The surface our binder covers is made largely of loops, with tryptophan and proline side chains in one stretch, an isoleucine and a phenylalanine in another, and pieces of helix and strand completing the site. It belongs to a PhnB-like domain-containing protein from Bacilli, and a 91-residue minibinder meets it with its second and third helices.

Here is the target sequence: MKAIEIYMNINGRGAEAITFYEEAFNTKAEHVTTFAQGWPDCPPELEHLIMNAQFNIDGIRMQLSDNNPIFDFQIGQNMTAALIVESVEEAQELFNKLSRDAMNIKMPLQAVPWSPAYGNVTDKYGMTWQINTELS

And here is the starting binder: SEKLREKFEEFEKKLKKVIENVEDPEMKRYLELILKLLRHFREAVEKGDDKADLYAKGVFKFFEEYAQKKPSPESEELLRLFLEVLAEAAQ

Computed backbone of the complex, before any changes:
């Protein structure tokens, strides 16, 4: 095994989500491909959807694409991504950015017995994040 | 190559048969658009067009979604046939 990486399915707001995650993770999306580019006869209402985009976050790859709207889309509750950061300041910035218009804040960022700053948020696009500070 | 042409024709024939048997009009139209994209991919491969890789990724994405969301012996066979086309096209 070389890696376990996050691949996000977004419900039609992939272009908007790219900007959101670029700001949240202080990165720039790469290899951004739209439905229009990969599908010459794409229906006009779908042309703006994201076929694939990649992010490099401190050497860790993350990807996203839009779900094809002909298929039902559902947000699952059985998986969470843990974001491990090295400082309370970084945790606060990350949590604030991911919490913008969040669907749910299960746990506001706070000190817990195992971390000086821990939080749990389902973001604007339905991705659930645990933010966990591990001081080095 | 002649082997690649045979793989394209085999896949296209099977996809057309699946399209004929699909009852949902929206799904039928979707599969017809995938068939058109397949033809764009084939043409791009034959011309050496640099978009061939992009069209292959498109066909794969949209057809994999179909096979995952509508699992059947037919959709699984179509996915297998498309993967054979990709393997042959990669030479």
């Amino acid at each position: 095994m070389k890696a376990i990486e996050i691949y996000m399915n977004i419900n039609g707001r992939g272009a908007e989500a790219i900007t959101f995650y670029e700001e949240a993770f202080n990165t720039k999306a790469e290899h951004v491909t739209t439905f229009a580019q990969g599908w010459p006869d794409c229906p006009p209402e779908l042309e703006h959807l994201i076929m694939n985009a990649q992010f490099n976050i401190d050497g860790i790859r993350m990807q996203l694409s839009d779900n094809n709207p002909i298929f039902d889309f559902q947000i699952g509750q059985n998986m969470t991504a843990a974001l491990i950061v090295e400082s309370v300041e970084e945790a606060q910035e990350l949590f604030n950015k991911l919490s913008r218009d969040a669907m749910n804040i299960k746990m506001p960022l706070q000190a817990v017995p195992w971390s000086p700053a821990y939080g749990n948020v389902t973001d604007k696009y339905g991705m659930t994040w645990q933010i966990n500070t591990e001081l080095s | 190559s002649e082997k690649l042409r045979e793989k394209f024709e085999e896949f296209e024939k099977k996809l057309k048969k699946v399209i004929e048997n699909v009852e949902d009009p929206e799904m039928k139209r979707y599969l017809e658009l995938i068939l058109k994209l397949l033809r764009h991919f084939r043409e791009a491969v034959e011309k050496g067009d640099d978009k061939a890789d992009l069209y292959a990724k498109g066909v794969f994405k949209f057809f994999e979604e179909y096979a995952q969301k509508k699992p059947s012996p037919e959709s699984e066979e179509l996915l297998r046939l498309f993967l054979e086309v990709l393997a042959e096209a990669a030479q």

Every structure and outcome we discuss comes from computation, with no affinity measured. Each trial mutates the incumbent, our best binder so far, and we carry mutations forward only when they improve on it.

We begin with p.Arg29Val/p.Lys36Arg/p.Leu54Met. On binder helix 2, Arg29 grazes target Pro43 and Lys36 rests on target Asp41; on helix 3, Leu54 covers target Thr33, Gln37 and Gly38. Once these mutations are in place, the binder is predicted to bind more loosely. No reliable pose emerges, so we cannot say which mutation is responsible.

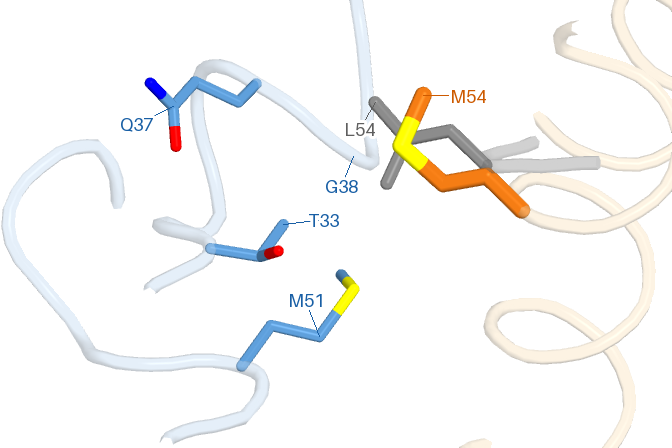
Here p.Leu54Met is shown with the old side chain gray, the new one orange, and target Thr33, Gln37, Gly38 and Met51 blue. Throughout, dashed lines are the polar contacts of just the one model drawn; the text goes by what most predictions agree on, which may be fewer bonds.

Trial 2 is p.Leu54Ser/p.Lys57Gly/p.Glu65Ala, all on helix 3. Besides that same leucine, it replaces a lysine brushing target Met51 and a glutamate lying against target Phe71. Set against the incumbent, its computed binding is inferior. Shortening these side chains may remove useful surface, but the placement is too uncertain to tell.

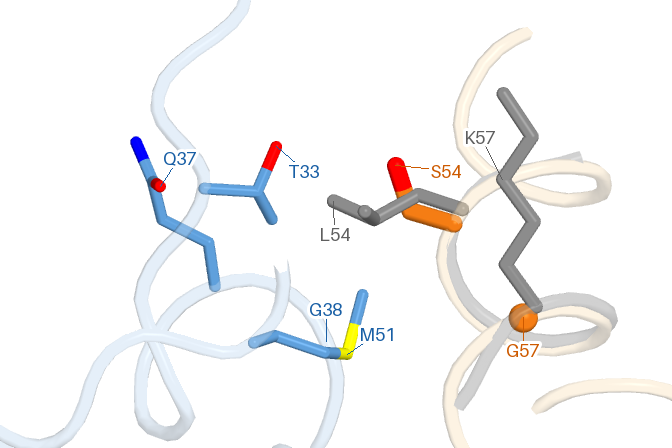
The p.Leu54Ser/p.Lys57Gly mutations are overlaid on the earlier pose, beside target Thr33, Gln37, Gly38 and Met51.

Now consider p.Leu33Val/p.Lys61Leu/p.Tyr66Ile. Binder Leu33 touches target Trp39 and Pro43, and binder Tyr66 touches target Phe71. Binder Lys61 lies along target Phe35 and Met51, hydrogen bonding to the target's Ser65 and Asp66 backbone. Given these mutations, the binder is expected to bind worse. Leucine cannot supply those hydrogen bonds, though with several changes and no dependable pose, that is only a suspicion.

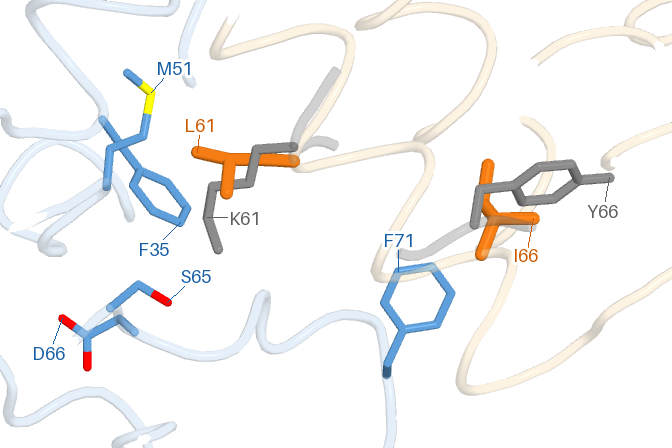
The p.Lys61Leu/p.Tyr66Ile mutations are laid onto the earlier pose, with target Phe35, Met51, Ser65, Asp66 and Phe71.

Trial 4, p.Arg29Trp/p.Lys61Tyr/p.Phe62Ile, revisits the arginine near target Pro43 and the hydrogen-bonding lysine, and replaces a phenylalanine that contacts target Phe35 and Trp39. Relative to the incumbent, predicted binding deteriorates. The lysine's polar tip is gone again, but we have no trustworthy structure to link that to the result.

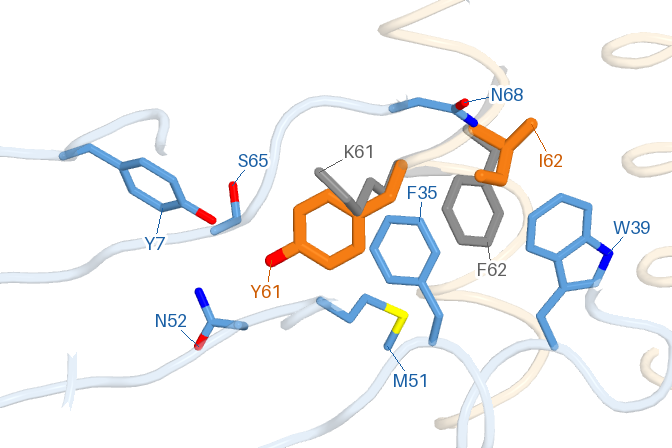
The p.Lys61Tyr/p.Phe62Ile mutations are superimposed on the earlier pose, near target residues including Phe35, Trp39, Met51 and Ser65.

Next, p.Leu37Gly removes a helix 2 side chain that leans on target Trp39. Once it is made, the binder is predicted to bind about as before. The pose is uncertain, but the leucine seems to contribute little in this setting. The starting design remains our incumbent.

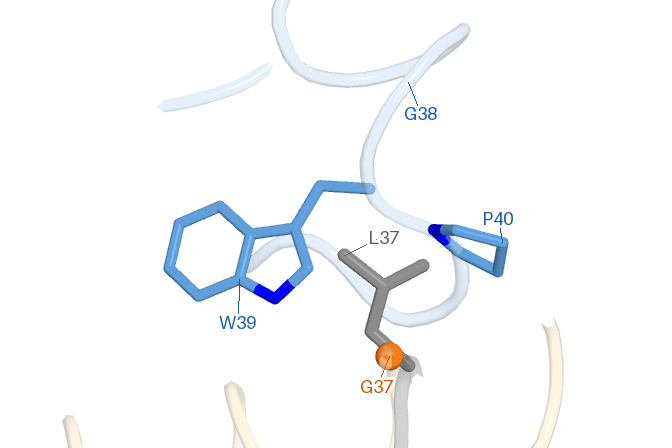
We see p.Leu37Gly beside target Gly38, Trp39 and Pro40.

Trial 6 is p.Val59Ile, at a helix 3 position with no consistent target contact. Set against the incumbent, its predicted binding is far superior, and we keep it. The isoleucine makes no consistent contact either, so direct contacts do not explain the gain. Elsewhere, binder Arg29 settles on target Pro43, binder Tyr30 trades its hydrogen bond to target Asn68 and contact with target Phe71 for target Pro43 and Leu46, and binder Phe62 leaves target Phe35. Perhaps the extra carbon adjusts how the helices sit together.

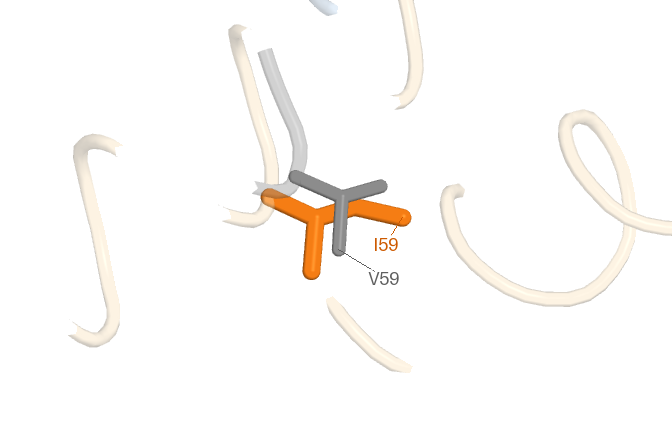
The p.Val59Ile site has no target residue near enough to draw.

On that background we try p.Gly58Asn/p.Phe62Pro/p.Lys70Ala. Binder Gly58 skims target Gly38 and Met51, while the binder's Phe62 and loop residue Lys70 now rest on target Phe71. Given these mutations, the binder is expected to bind far worse. There is no convincing pose. Proline may disrupt helix 3, although its effect is not isolated here.

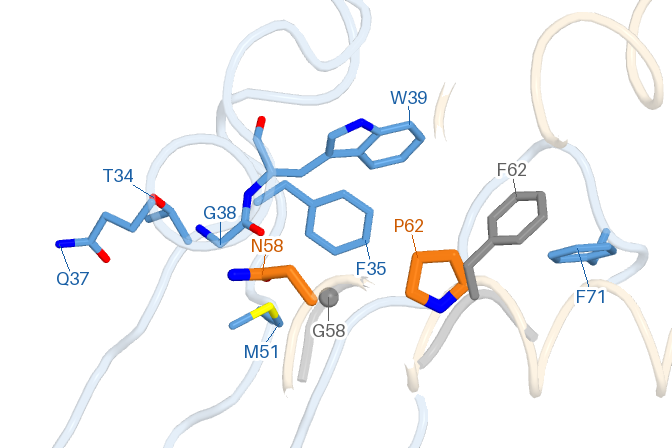
The p.Gly58Asn/p.Phe62Pro mutations are overlaid on the earlier pose, near target residues including Gly38, Trp39, Met51 and Phe71.

Trial 8, p.Leu33Asn, changes the helix 2 leucine lying against target Trp39 and Pro43. Relative to the incumbent, modelled binding deteriorates sharply. We cannot place this variant reliably, but a polar amide is plausibly a poor partner for those largely nonpolar rings.

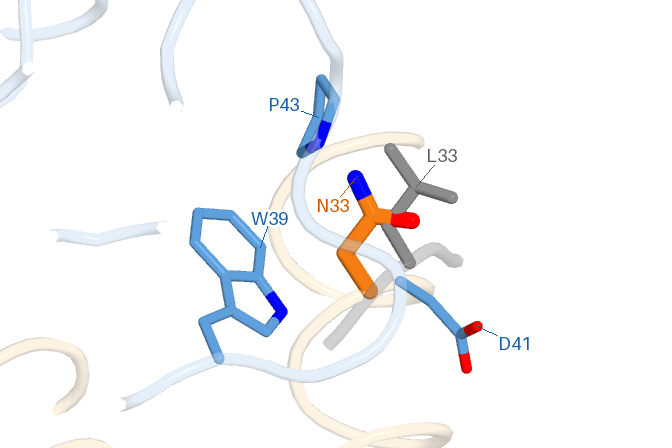
Here is p.Leu33Asn with target Trp39, Asp41 and Pro43.

Then comes p.Tyr66Leu, replacing a helix 3 ring that meets target Phe71. With this mutation in place, the binder is predicted to bind much as before, so tyrosine stays. Leucine still reaches target Phe71, suggesting that this contact does not require an aromatic ring. Other contacts shift, with binder Tyr30 gaining a hydrogen bond to target Glu45 and binder Met27 leaving target Phe71.

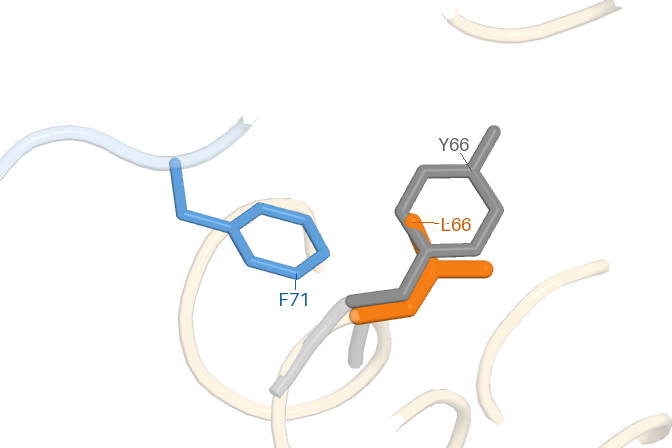
This view shows p.Tyr66Leu and target Phe71.

Trial 10 is p.Lys57Gln, where the helix 3 lysine only brushes target Met51. Set against the incumbent, its computed binding is superior, and we carry it forward with binder Ile59. The glutamine now sits against that methionine. A shorter, uncharged side chain may be easier to settle beside a nonpolar neighbour.

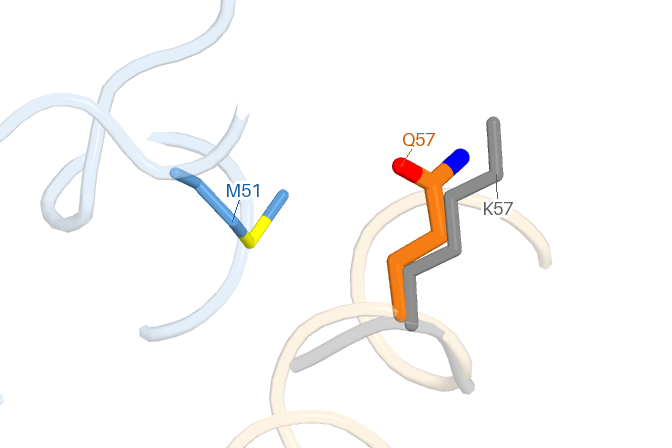
We see p.Lys57Gln next to target Met51.

With p.Leu33His, we return to the leucine on target Trp39 and Pro43. Given histidine, the binder is expected to bind worse. Yet the new residue keeps both contacts, adds target Cys42, and hydrogen bonds to the backbone of target Asp41 and, through its own backbone, to target Trp39. Meanwhile, binder Tyr30, Lys36 and Gln57 lose their hold on target Trp39, Asp41 and Met51, respectively. Accommodating the polar ring may cost more elsewhere than it earns locally.

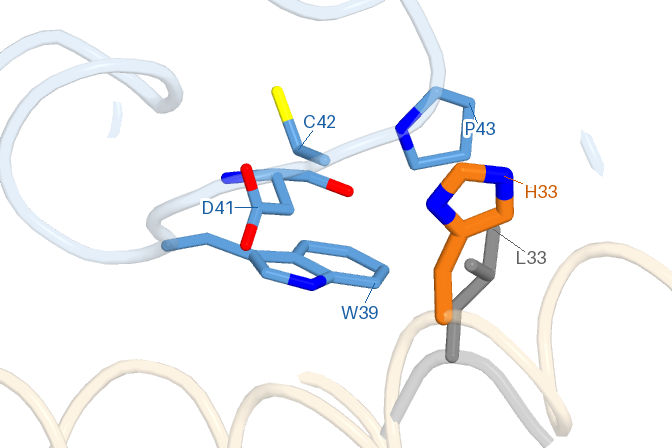
Here p.Leu33His appears with target Trp39, Asp41, Cys42 and Pro43.

Trial 12, p.Tyr66Val, again replaces the tyrosine on target Phe71. Relative to the incumbent, predicted binding deteriorates. Valine still touches that ring, but binder Phe62 no longer does. Since leucine is tolerated here, valine's shorter reach or poorer fit in a helix may be the problem.

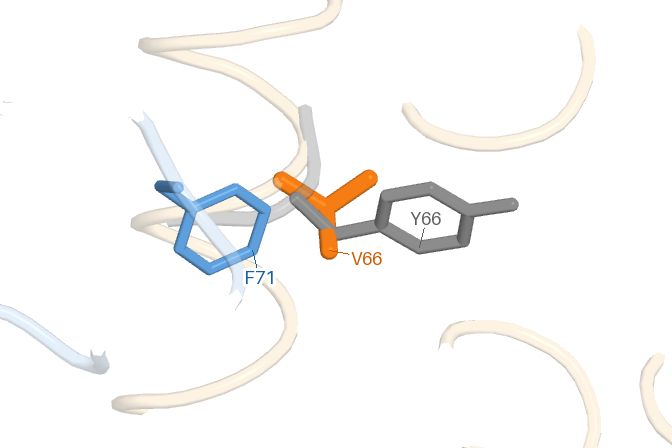
The p.Tyr66Val site is drawn with target Phe71.

Next door is p.Glu65Leu. In the incumbent, this glutamate lies against target Phe71 and hydrogen bonds to the backbone of target Asn68. Once leucine is in place, the binder is predicted to bind far more loosely. The ring contact survives, but the hydrogen bond goes, as do the links from binder Lys36 and His40 to target Asp41. We can infer that the polar end helps position the binder.

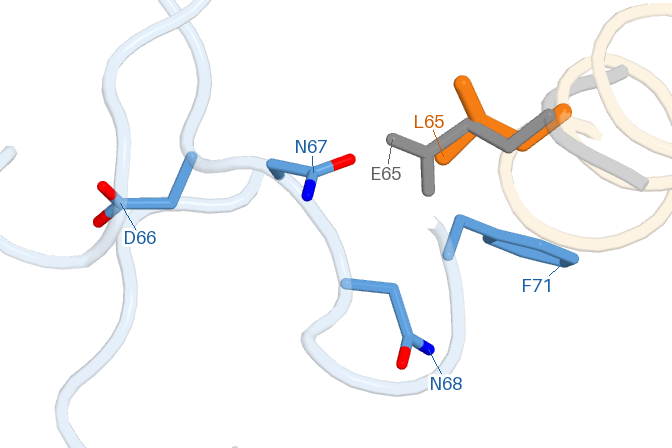
This is p.Glu65Leu beside target Asp66, Asn67, Asn68 and Phe71.

Trial 14, p.Phe62Trp, enlarges another helix 3 side chain resting on target Phe71. Set against the incumbent, its modelled binding is far inferior. Tryptophan retains that contact and adds target Asn68 and Ile70, so the contacts alone do not explain the drop. The larger ring may fit only with strain.

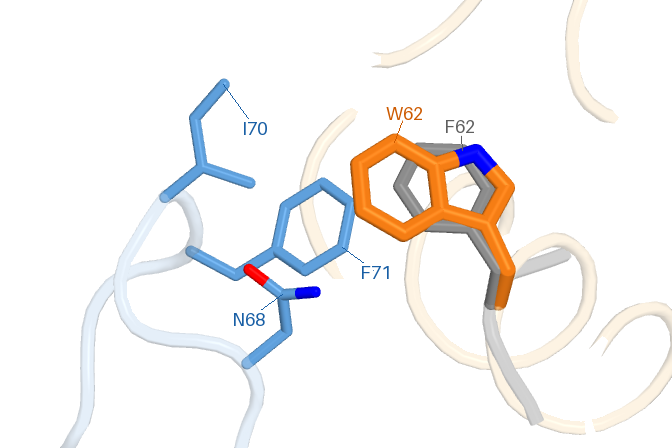
We see p.Phe62Trp with target Asn68, Ile70 and Phe71.

Back on helix 2, we have p.Ile34Leu/p.Lys36Gly/p.Leu37Phe. Binder Ile34 and Leu37 touch target Trp39, and binder Lys36 forms a salt bridge with target Asp41. Given these mutations, the binder is expected to bind worse. The new leucine and phenylalanine both meet the tryptophan, and the phenylalanine adds target Pro40. However, the salt bridge disappears, and binder Tyr30 and Leu33 come away from target Trp39. Lost charge pairing or crowding could be responsible; we cannot separate them.

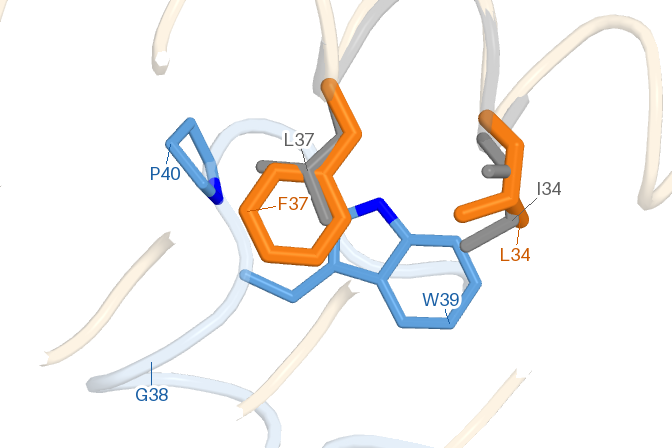
The p.Ile34Leu/p.Leu37Phe mutations appear beside target Gly38, Trp39 and Pro40.

Trial 16 is p.Leu33Ala/p.Leu37Gly/p.Ile59Phe. Both leucines contact target Trp39, the first also meets target Pro43, and the isoleucine has no lasting target contact. Relative to the incumbent, predicted binding improves, and we keep all three mutations. Alanine preserves both contacts, glycine only skirts target Pro40 and Asp41, and phenylalanine reaches target Trp39 and Pro40. Smaller residues on helix 2 may make room for the ring from helix 3, but the credit belongs to the combination.

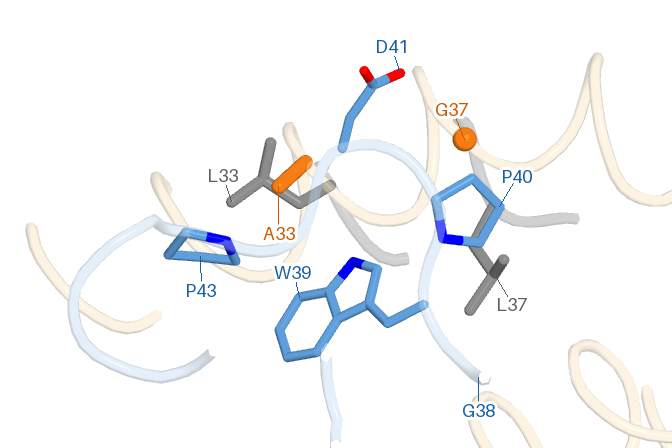
Here p.Leu33Ala/p.Leu37Gly is shown with target Gly38, Trp39, Pro40, Asp41 and Pro43.

Trial 17, p.Tyr66Phe, removes the hydroxyl from the tyrosine against target Phe71. Once it is made, the binder is predicted to bind about as before, and the incumbent stands. The ring contact remains, suggesting that the hydroxyl adds little.

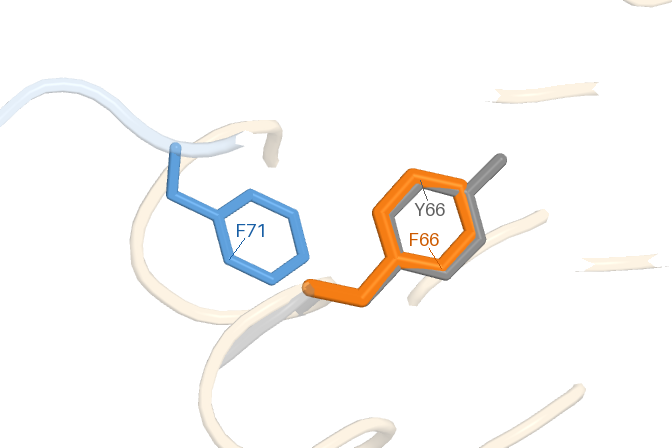
This view shows p.Tyr66Phe beside target Phe71.

Our best design overall is therefore the one from trial 16. It differs from the start by p.Leu33Ala/p.Leu37Gly/p.Lys57Gln/p.Val59Phe, has a confidently modelled interface, and is predicted to bind far better.

Here is its sequence: SEKLREKFEEFEKKLKKVIENVEDPEMKRYLEAILKGLRHFREAVEKGDDKADLYAQGFFKFFEEYAQKKPSPESEELLRLFLEVLAEAAQ

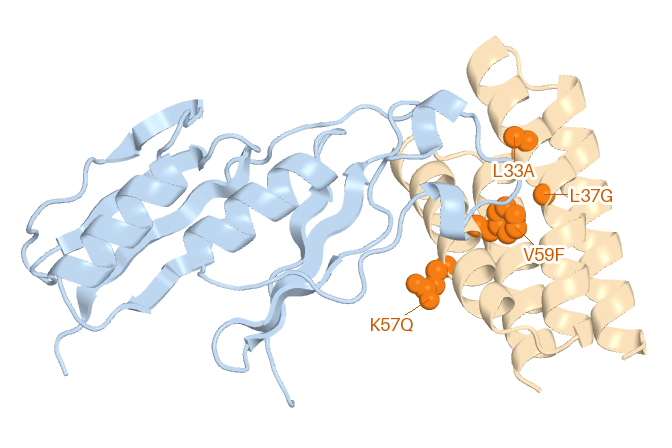
The whole complex shows the target in pale blue and the binder in pale orange, with side chains that differ from the start as orange spheres.

So what does this target want? Around its Trp39, Pro40 and Pro43, the predictions favor a fitted, mostly nonpolar surface: binder Tyr30 and Ile34, with Phe59 accompanied by small residues at 33 and 37. Beside target Met51, they favor glutamine over lysine at binder position 57. Around target Phe71, the best model gathers binder Met27, Phe62, Glu65, Tyr66, Lys69 and Lys70, and leucine or phenylalanine serves about equally well at 66.

That model also has polar anchors, from binder Arg29 and Tyr30 to target Glu45, and from binder Lys61 to the target's Ser65 and Asp66 backbone, though no trial isolates their value. In the binder, the predictions argue against asparagine or histidine at 33, tryptophan at 62, leucine at 65 and valine at 66. They also caution us against choosing a side chain simply because it touches more of the target.